Designing a minibinder against a Rhodobacterales Tat pathway protein

The target is a Tat pathway signal sequence domain protein from Rhodobacterales, or possibly one domain of it.

Target sequence: MRAPRLRLACLATALGFGTLAGQALAQEAEEPASTALFVELNTLSPLEGGCRLTFMATNALGTDVEQLVLETVLMTTEGKVDRLTLFDLRELPANRPRVRQFDVSGLACDALGRVLINGIDTCTGEGLDREACSDRLDLSTRAGVEVIG

Starting binder, 92 residues: EKSVYLKVWYIKRINTYILDLEKDDDPGQIINQIIMTREELREYLSDPELREALIKLLEEDGDPEDVREYLKLVKEVFNGGSEYKKKKIKIR

Computed backbone of the complex, before any changes:
Amino acid sequence: MRAPRLRLACLATALGFGTLAGQALAQEAEEPASTALFVELNTLSPLEGGCRLTFMATNALGTDVEQLVLETVLMTTEGKVDRLTLFDLRELPANRPRVRQFDVSGLACDALGRVLINGIDTCTGEGLDREACSDRLDLSTRAGVEVIG
Amino acid sequence: EKSVYLKVWYIKRINTYILDLEKDDDPGQIINQIIMTREELREYLSDPELREALIKLLEEDGDPEDVREYLKLVKEVFNGGSEYKKKKIKIR
Repeated sequence: MRAPRLRLACLATALGFGTLAGQALAQEAEEPASTALFVELNTLSPLEGGCRLTFMATNALGTDVEQLVLETVLMTTEGKVDRLTLFDLRELPANRPRVRQFDVSGLACDALGRVLINGIDTCTGEGLDREACSDRLDLSTRAGVEVIG
Repeated sequence: EKSVYLKVWYIKRINTYILDLEKDDDPGQIINQIIMTREELREYLSDPELREALIKLLEEDGDPEDVREYLKLVKEVFNGGSEYKKKKIKIR
């Protein structure tokens, strides 16, 4: 259940003057390529002594991201914070999916319960800053471990 | 010409080493980063069995010879207090 906030931001835009009538339709059918920075936890791969987290990142912001660094909290299946770290997703060219992998030592994949994107440490690019990127961050998972933020 | 960048980055505020093997010839082909605490890295560097495990982890993406050179760089950062080292190695 991801990024309802980004969808709401589209609604907020429509809010300016309210109205109307066509709003339901404006279900934003023409929001075909949400202006979002999609970050999906795709796969967890067990490693000896750790876990490899594979992310798929798709930059649909309309401009290149020169660097994206996520401040990330890893939480155990028991709900405890395992650690705070940084995931450097590097450059994300507009509309080009990228695979980024992070091998976390000392944490087995089956002990990872949740990934919290605690904030954006860095987001650079033309017209970009941390707040602009944060407002459009769309998190998802298909790895069975929830990604929230 | 192919280049491999071996990076070690110590982020003091979160007490974390990031070990990064970056292949330079295809920006779409990336690259995992290995993330460990200073205490974890100390254990890996001081215990032969754990050091071999770290080498295996690094070799999934790198040439064994390059990995061994990289570990020397990591030891320099760990022992020397530097926050960042990068070394370019050409492969083939």

The site is mostly beta strand. The target's Val99 to Ser105 stretch pairs with the binder's third strand, while target Leu86, Phe87 and Phe102 offer hydrophobic surface near the charged Asp88 and Arg90.

All structures and effects here come from a model's assessment of the interface, not from measurement. Each step mutates the reference, meaning the best design so far, and is compared with it.

Q: Binder Ile11, Ile31 and Glu40 rest against target Leu86, Arg90 and Ser105 respectively, while Leu57 has no steady partner. What's the verdict on I11T+I31L+E40Q+L57F?

A: Unfavourable, with weaker predicted binding, so the start remains the reference. No reliable pose emerges, leaving no contacts to explain the loss.

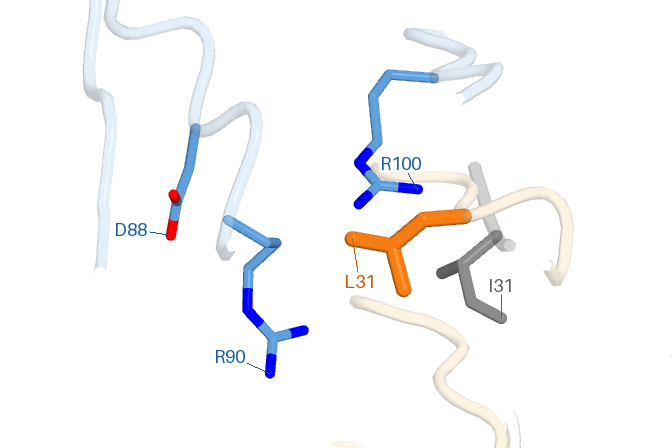
I31L is shown with target Asp88, Arg90 and Arg100, with old side chains gray, new ones orange and target residues blue. Each close-up shows one of several predicted models, with close polar atoms joined by dashes; the discussion ignores those that don't recur across predictions.

Q: Binder Lys7 sits near the like-charged target Arg90, and Asn32 lies against target Gln101 and hydrogen-bonds to Asp103. Glu1 and Gln29 make no steady contact. Does E1G+K7R+Q29E+N32T give tighter, looser or the same binding?

A: Much tighter, by prediction, and this becomes the reference. The pose shifts. Arg7 forms a salt bridge with target Asp88, Thr32 hydrogen-bonds to target Gln101, and binder residues 29 and 31 gain backbone bonds to target Val99. Threonine favours strands, so better pairing may contribute, though no mutation is tested alone.

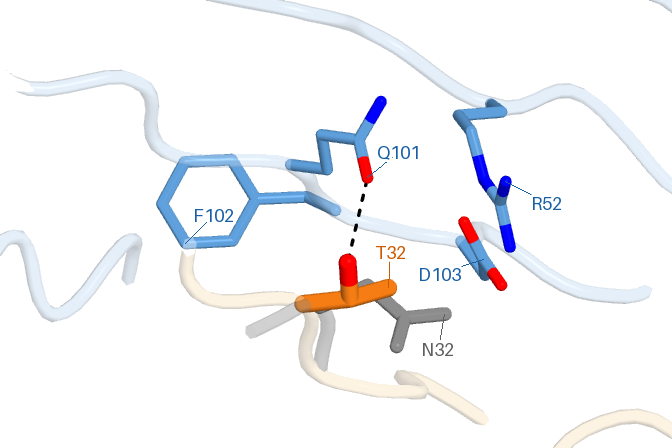
N32T is shown with target Arg52, Gln101, Phe102 and Asp103.

Q: Binder Ile31 lies against target Arg90 and Arg100 and pairs with the target strand, and Glu22 bridges to Arg90. Arg13 and Pro27 only graze the target. Would R13F+E22H+P27K+I31H be a stronger or a weaker candidate?

A: Far weaker, the model suggests, so it is dropped. The binder docks differently, with Phe13 against target Leu116 and Ile148, and neither histidine in steady contact. Losing two partners of target Arg90 may undo the earlier pose.

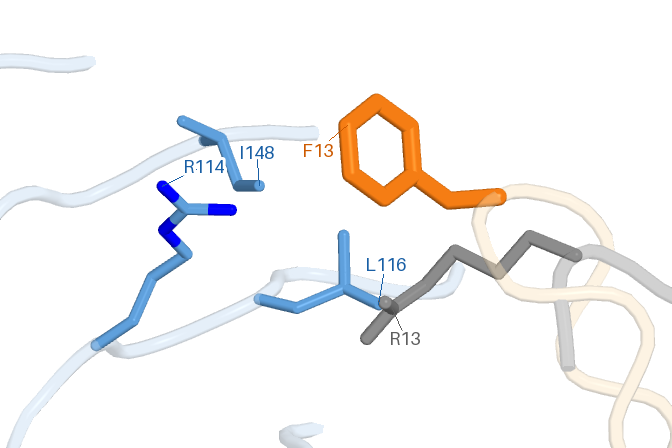
R13F is shown with target Arg114, Leu116 and Ile148, the old binder laid onto the new pose.

Q: Binder Glu29 and Ile31 both make backbone bonds to target Val99. In which direction does E29R+I31Q shift affinity?

A: Neither; predicted affinity is about unchanged, and the reference stays. Both Val99 bonds go, but Gln31 hydrogen-bonds to target Arg90, still lies against Arg100 and keeps a backbone bond to Gln101. The new polar contact may offset the losses.

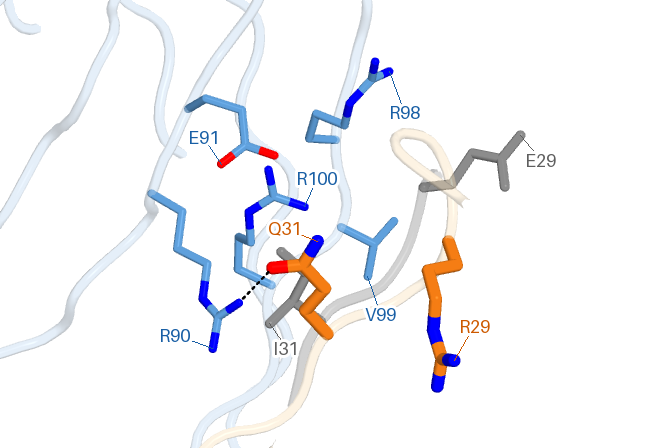
I31Q and E29R are shown with target Arg90, Arg98, Val99 and Arg100.

Q: Binder Glu60 bridges to target Arg52, Glu29 pairs with target Val99, and Ile18 and Pro27 brush target Leu86 and Glu91. What does I18L+P27Q+E29I+E60A do to affinity?

A: Computed affinity decreases, and the variant is set aside. The pose shifts, the Arg52 bridge disappears, and binder residues 29 to 31 lose their hold on target Val99. The previous step tolerates losing those backbone bonds, so they are probably not the whole explanation.

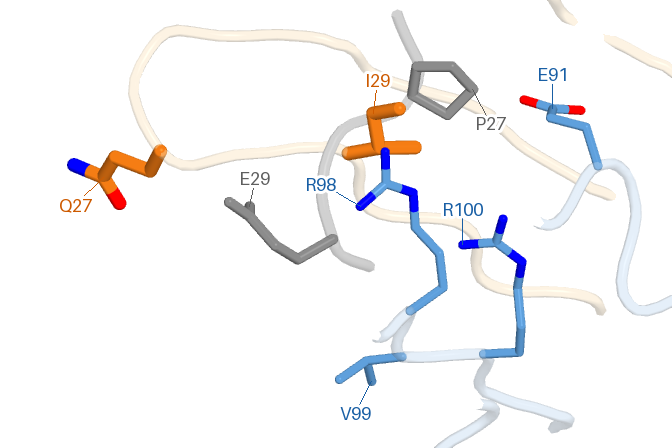
E29I and P27Q are shown with target Glu91, Arg98, Val99 and Arg100.

Q: Binder Glu40 bridges to target Arg83 and rests on Ser105, while Glu29 pairs with target Val99. Should we worry about E29K+E40V?

A: Yes, binding is predicted to worsen, so we keep the reference. Lys29 makes a backbone bond to target Arg100, but Val40 loses the bridge and hardly reaches Ser105. Since a positive residue at 29 is tolerated alongside I31Q, E40V is the likelier cause.

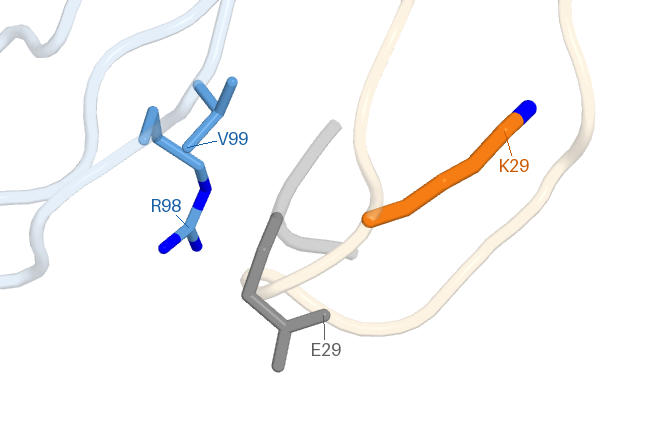
E29K is shown with target Arg98 and Val99.

Q: Binder Arg7 and Asp20 bridge to target Asp88 and Arg90. Ile34 skims target Asp103, and Ile35 nestles against target Phe87 and Phe102. What's the verdict on R7K+D20Y+I34H+I35H?

A: Very unfavourable in the prediction, and it is discarded. The model cannot place the binder confidently. Disturbing two salt bridges and a hydrophobic contact together is a plausible cause.

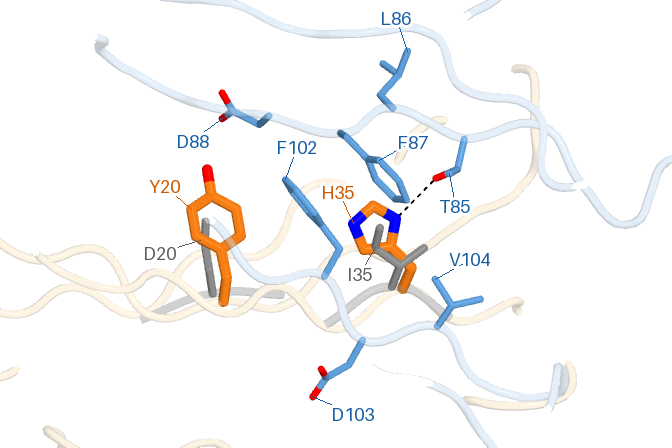
I35H and D20Y are shown with target Leu86, Phe87, Asp88 and Phe102.

Q: Besides meeting those phenylalanines, binder Ile35 makes backbone bonds to target Asp103 and Ser105. Binder Tyr44 lightly touches the target near Glu48. Is I35Q+Y44F tighter, looser or the same?

A: Looser, as modelled, so the reference holds. Gln35 hydrogen-bonds to target Thr85 and the Leu86 backbone, but loses Phe102 and the Ser105 bond, while Phe44 has no steady contact. New polar bonds apparently do not replace hydrophobic packing here.

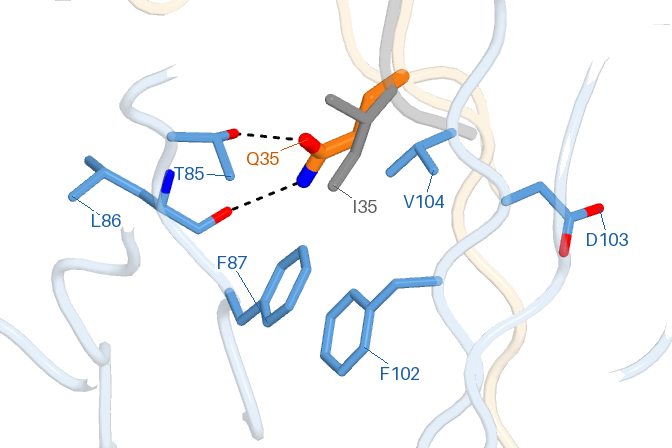
I35Q is shown with target Thr85, Leu86, Phe87 and Phe102.

Q: Binder Ile18 grazes target Leu86, and Leu57 grazes target Arg52 and Asp103. Asp25 and Ala53 have no steady partners. Would I18M+D25S+A53R+L57H be stronger or weaker?

A: Stronger, the prediction says, and it is the new reference. Met18 lies against target Asp88, Arg53 bridges to target Glu48, and His57 hydrogen-bonds to target Asp103. The binder's second helix now complements two acidic residues, which probably helps, though the credit cannot be divided.

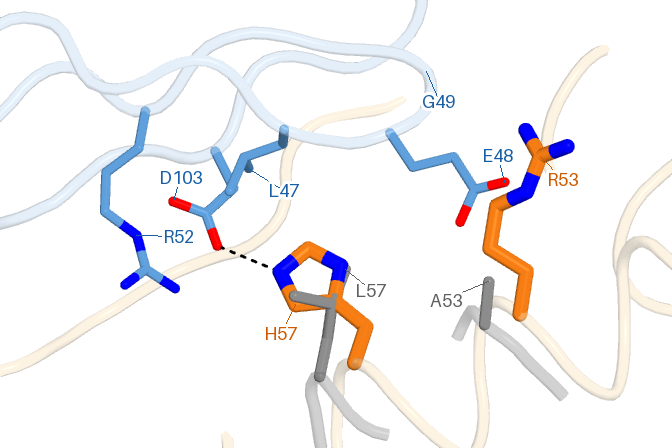
L57H and A53R are shown with target Glu48, Arg52 and Asp103.

Q: Binder Trp9 rests on target Asp88, Thr32 bonds to target Gln101, and Glu60 bridges to target Arg52. Gln33 pairs with the target strand, touches Phe102 and bonds to the Asp88 backbone. Which way does W9F+T32I+Q33A+E60L move affinity?

A: Sharply downward, by prediction, and it is not kept. No dependable pose appears. All four mutations remove polar side-chain groups, so lost hydrogen bonds and charge pairing may be responsible.

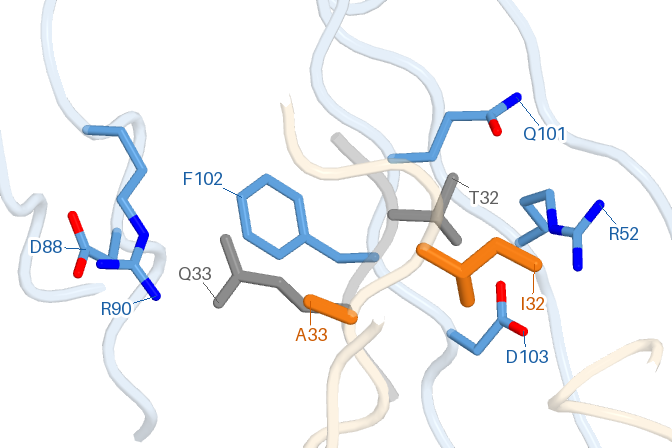
Q33A and T32I are shown with target Asp88, Gln101, Phe102 and Asp103.

Q: Binder Tyr5 has no steady contact, Ile34 and Tyr44 skim target Asp103 and Ser105, and Glu60 bridges to target Arg52. How does Y5H+I34V+Y44Q+E60K affect affinity?

A: Predicted affinity falls steeply, leaving the reference in place. The pose is uncertain. Lys60 could repel target Arg52, although the other mutations might unsettle the binder's own fold.

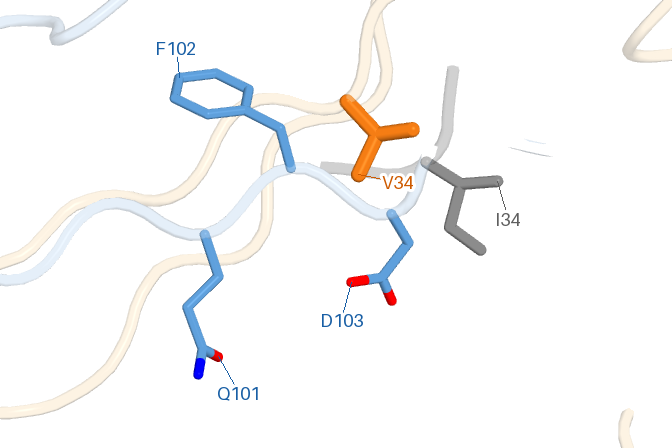
I34V is shown with target Gln101, Phe102 and Asp103, the variant laid onto the earlier design's pose.

Q: Binder Ile30 sits against target Val99, and Thr32 hydrogen-bonds to target Gln101. Could I30E+T32V wreck binding?

A: Yes, binding is predicted to worsen greatly, with no trustworthy pose, and we drop it. Valine resembles threonine but lacks its hydroxyl, while glutamate puts charge at a hydrophobic contact. Either could be costly.

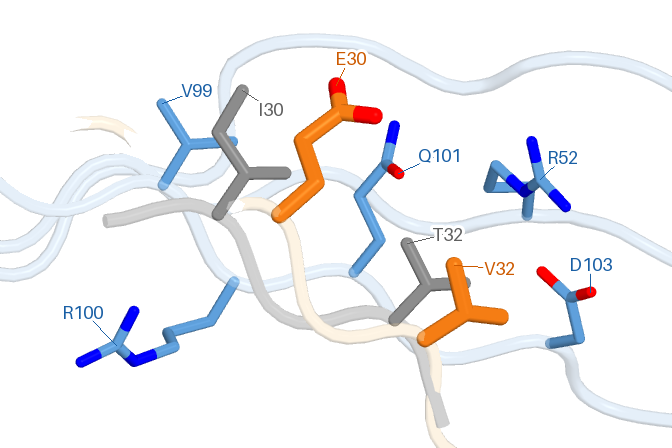
T32V and I30E are shown with target Val99, Arg100 and Gln101.

Q: Binder Asp20 bridges to target Arg90, Gly28 makes backbone bonds to target Arg98 and Arg100, Asp26 brushes target Arg96, and Glu40 rests on target Ser105. What's the verdict on D20W+D26Q+G28Y+E40H?

A: Strongly unfavourable for predicted binding, so the reference stands. His40 bonds to target Ser105 and Tyr28 meets target Pro97, but the bridge at 20 and the backbone bonds at 28 and 29 vanish. The binder's loop may need glycine's flexibility.

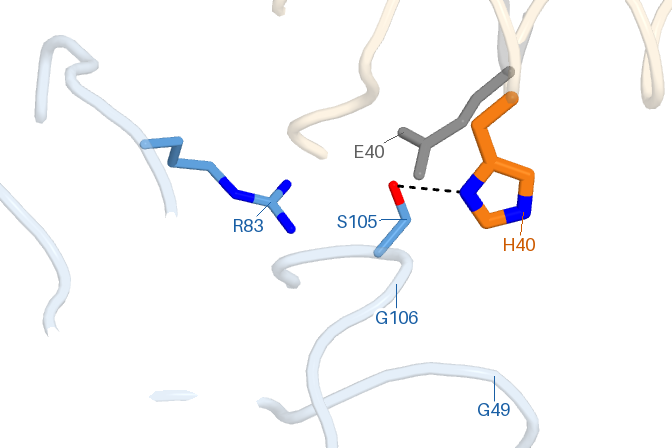
E40H is shown with target Arg83, Ser105 and Gly106.

Q: Binder Thr32 bonds to target Gln101 and Arg53 bridges to target Glu48, while Gly62 and Lys85 make no steady contact. Is T32F+R53K+G62V+K85A tighter, looser or the same?

A: Much looser, as computed, and it is rejected. Lys53 keeps the bridge, but Phe32 leaves target Gln101 for Arg52 and Asp103. Binder His57 stops packing against Asp103 and Glu60 loses its Arg52 bridge, suggesting that the ring crowds them out.

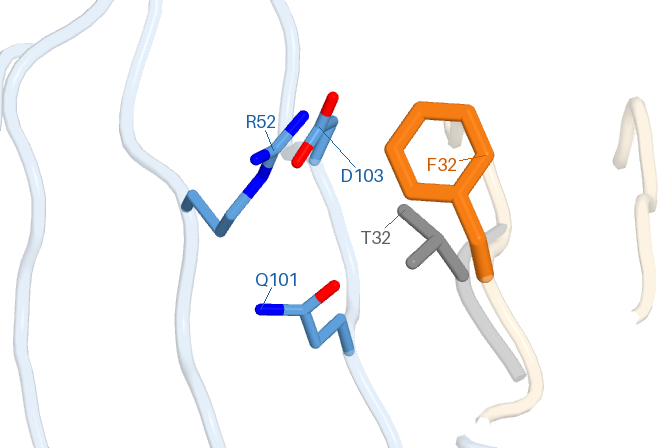
T32F is shown with target Arg52, Gln101 and Asp103.

Q: Neither binder Tyr5 nor Asp61 touches the target steadily. Would Y5N+D61L be stronger or weaker?

A: Stronger, by prediction, and it becomes the reference. Asn5 and Leu61 merely graze target Arg90 and Arg52, while binder Arg13 gains a bridge to target Glu71. The mutated residues' own contacts do not explain the gain.

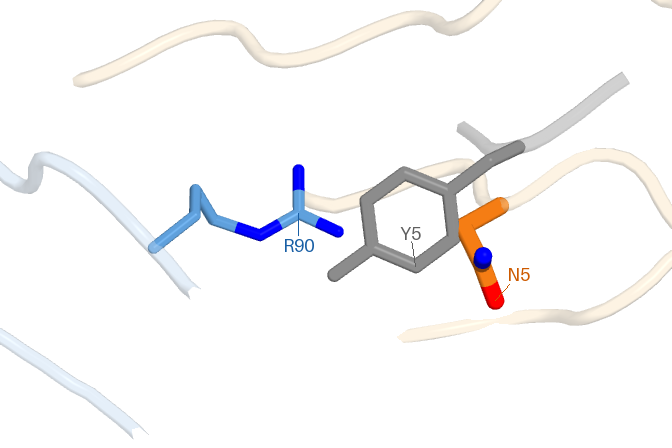
Y5N is shown with target Arg90.

That design is the best overall, carrying E1G+K7R+Q29E+N32T, I18M+D25S+A53R+L57H and Y5N+D61L. It is predicted to bind far better than the start, with a confidently modelled interface.

Final sequence: GKSVNLRVWYIKRINTYMLDLEKDSDPGEIITQIIMTREELREYLSDPELRERLIKHLEELGDPEDVREYLKLVKEVFNGGSEYKKKKIKIR

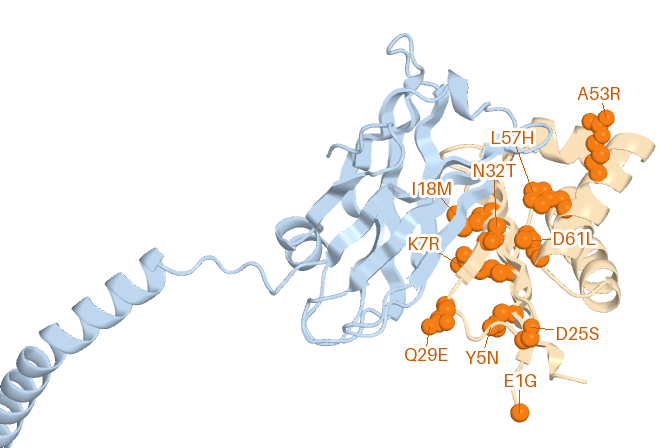
The final complex is shown with the target pale blue, the binder pale orange and side chains that differ from the start as orange spheres.

So what does this target want? The predictions favour a binder strand paired with target Val99 to Ser105. Along it, they favour hydrophobic Ile30 against target Val99, small polar Thr32 beside Gln101, Gln33 reaching the Asp88 backbone, and Ile35 against Phe87 and Phe102. Binder Ile11, Ile14 and Met18 cover target Leu86.

Around that core they favour complementary partners: binder Arg7 for target Asp88, Arg13 for Glu71 and Asp121, Asp20 and Glu22 for Arg90, Arg53 for Glu48, and His57 for Asp103.

They argue against hydrophobic residues at binder position 32, polar ones at 30 or 35, bulk at 20 or 28, and replacing Glu40 or Glu60. Every step changes several residues, so each preference remains an inference.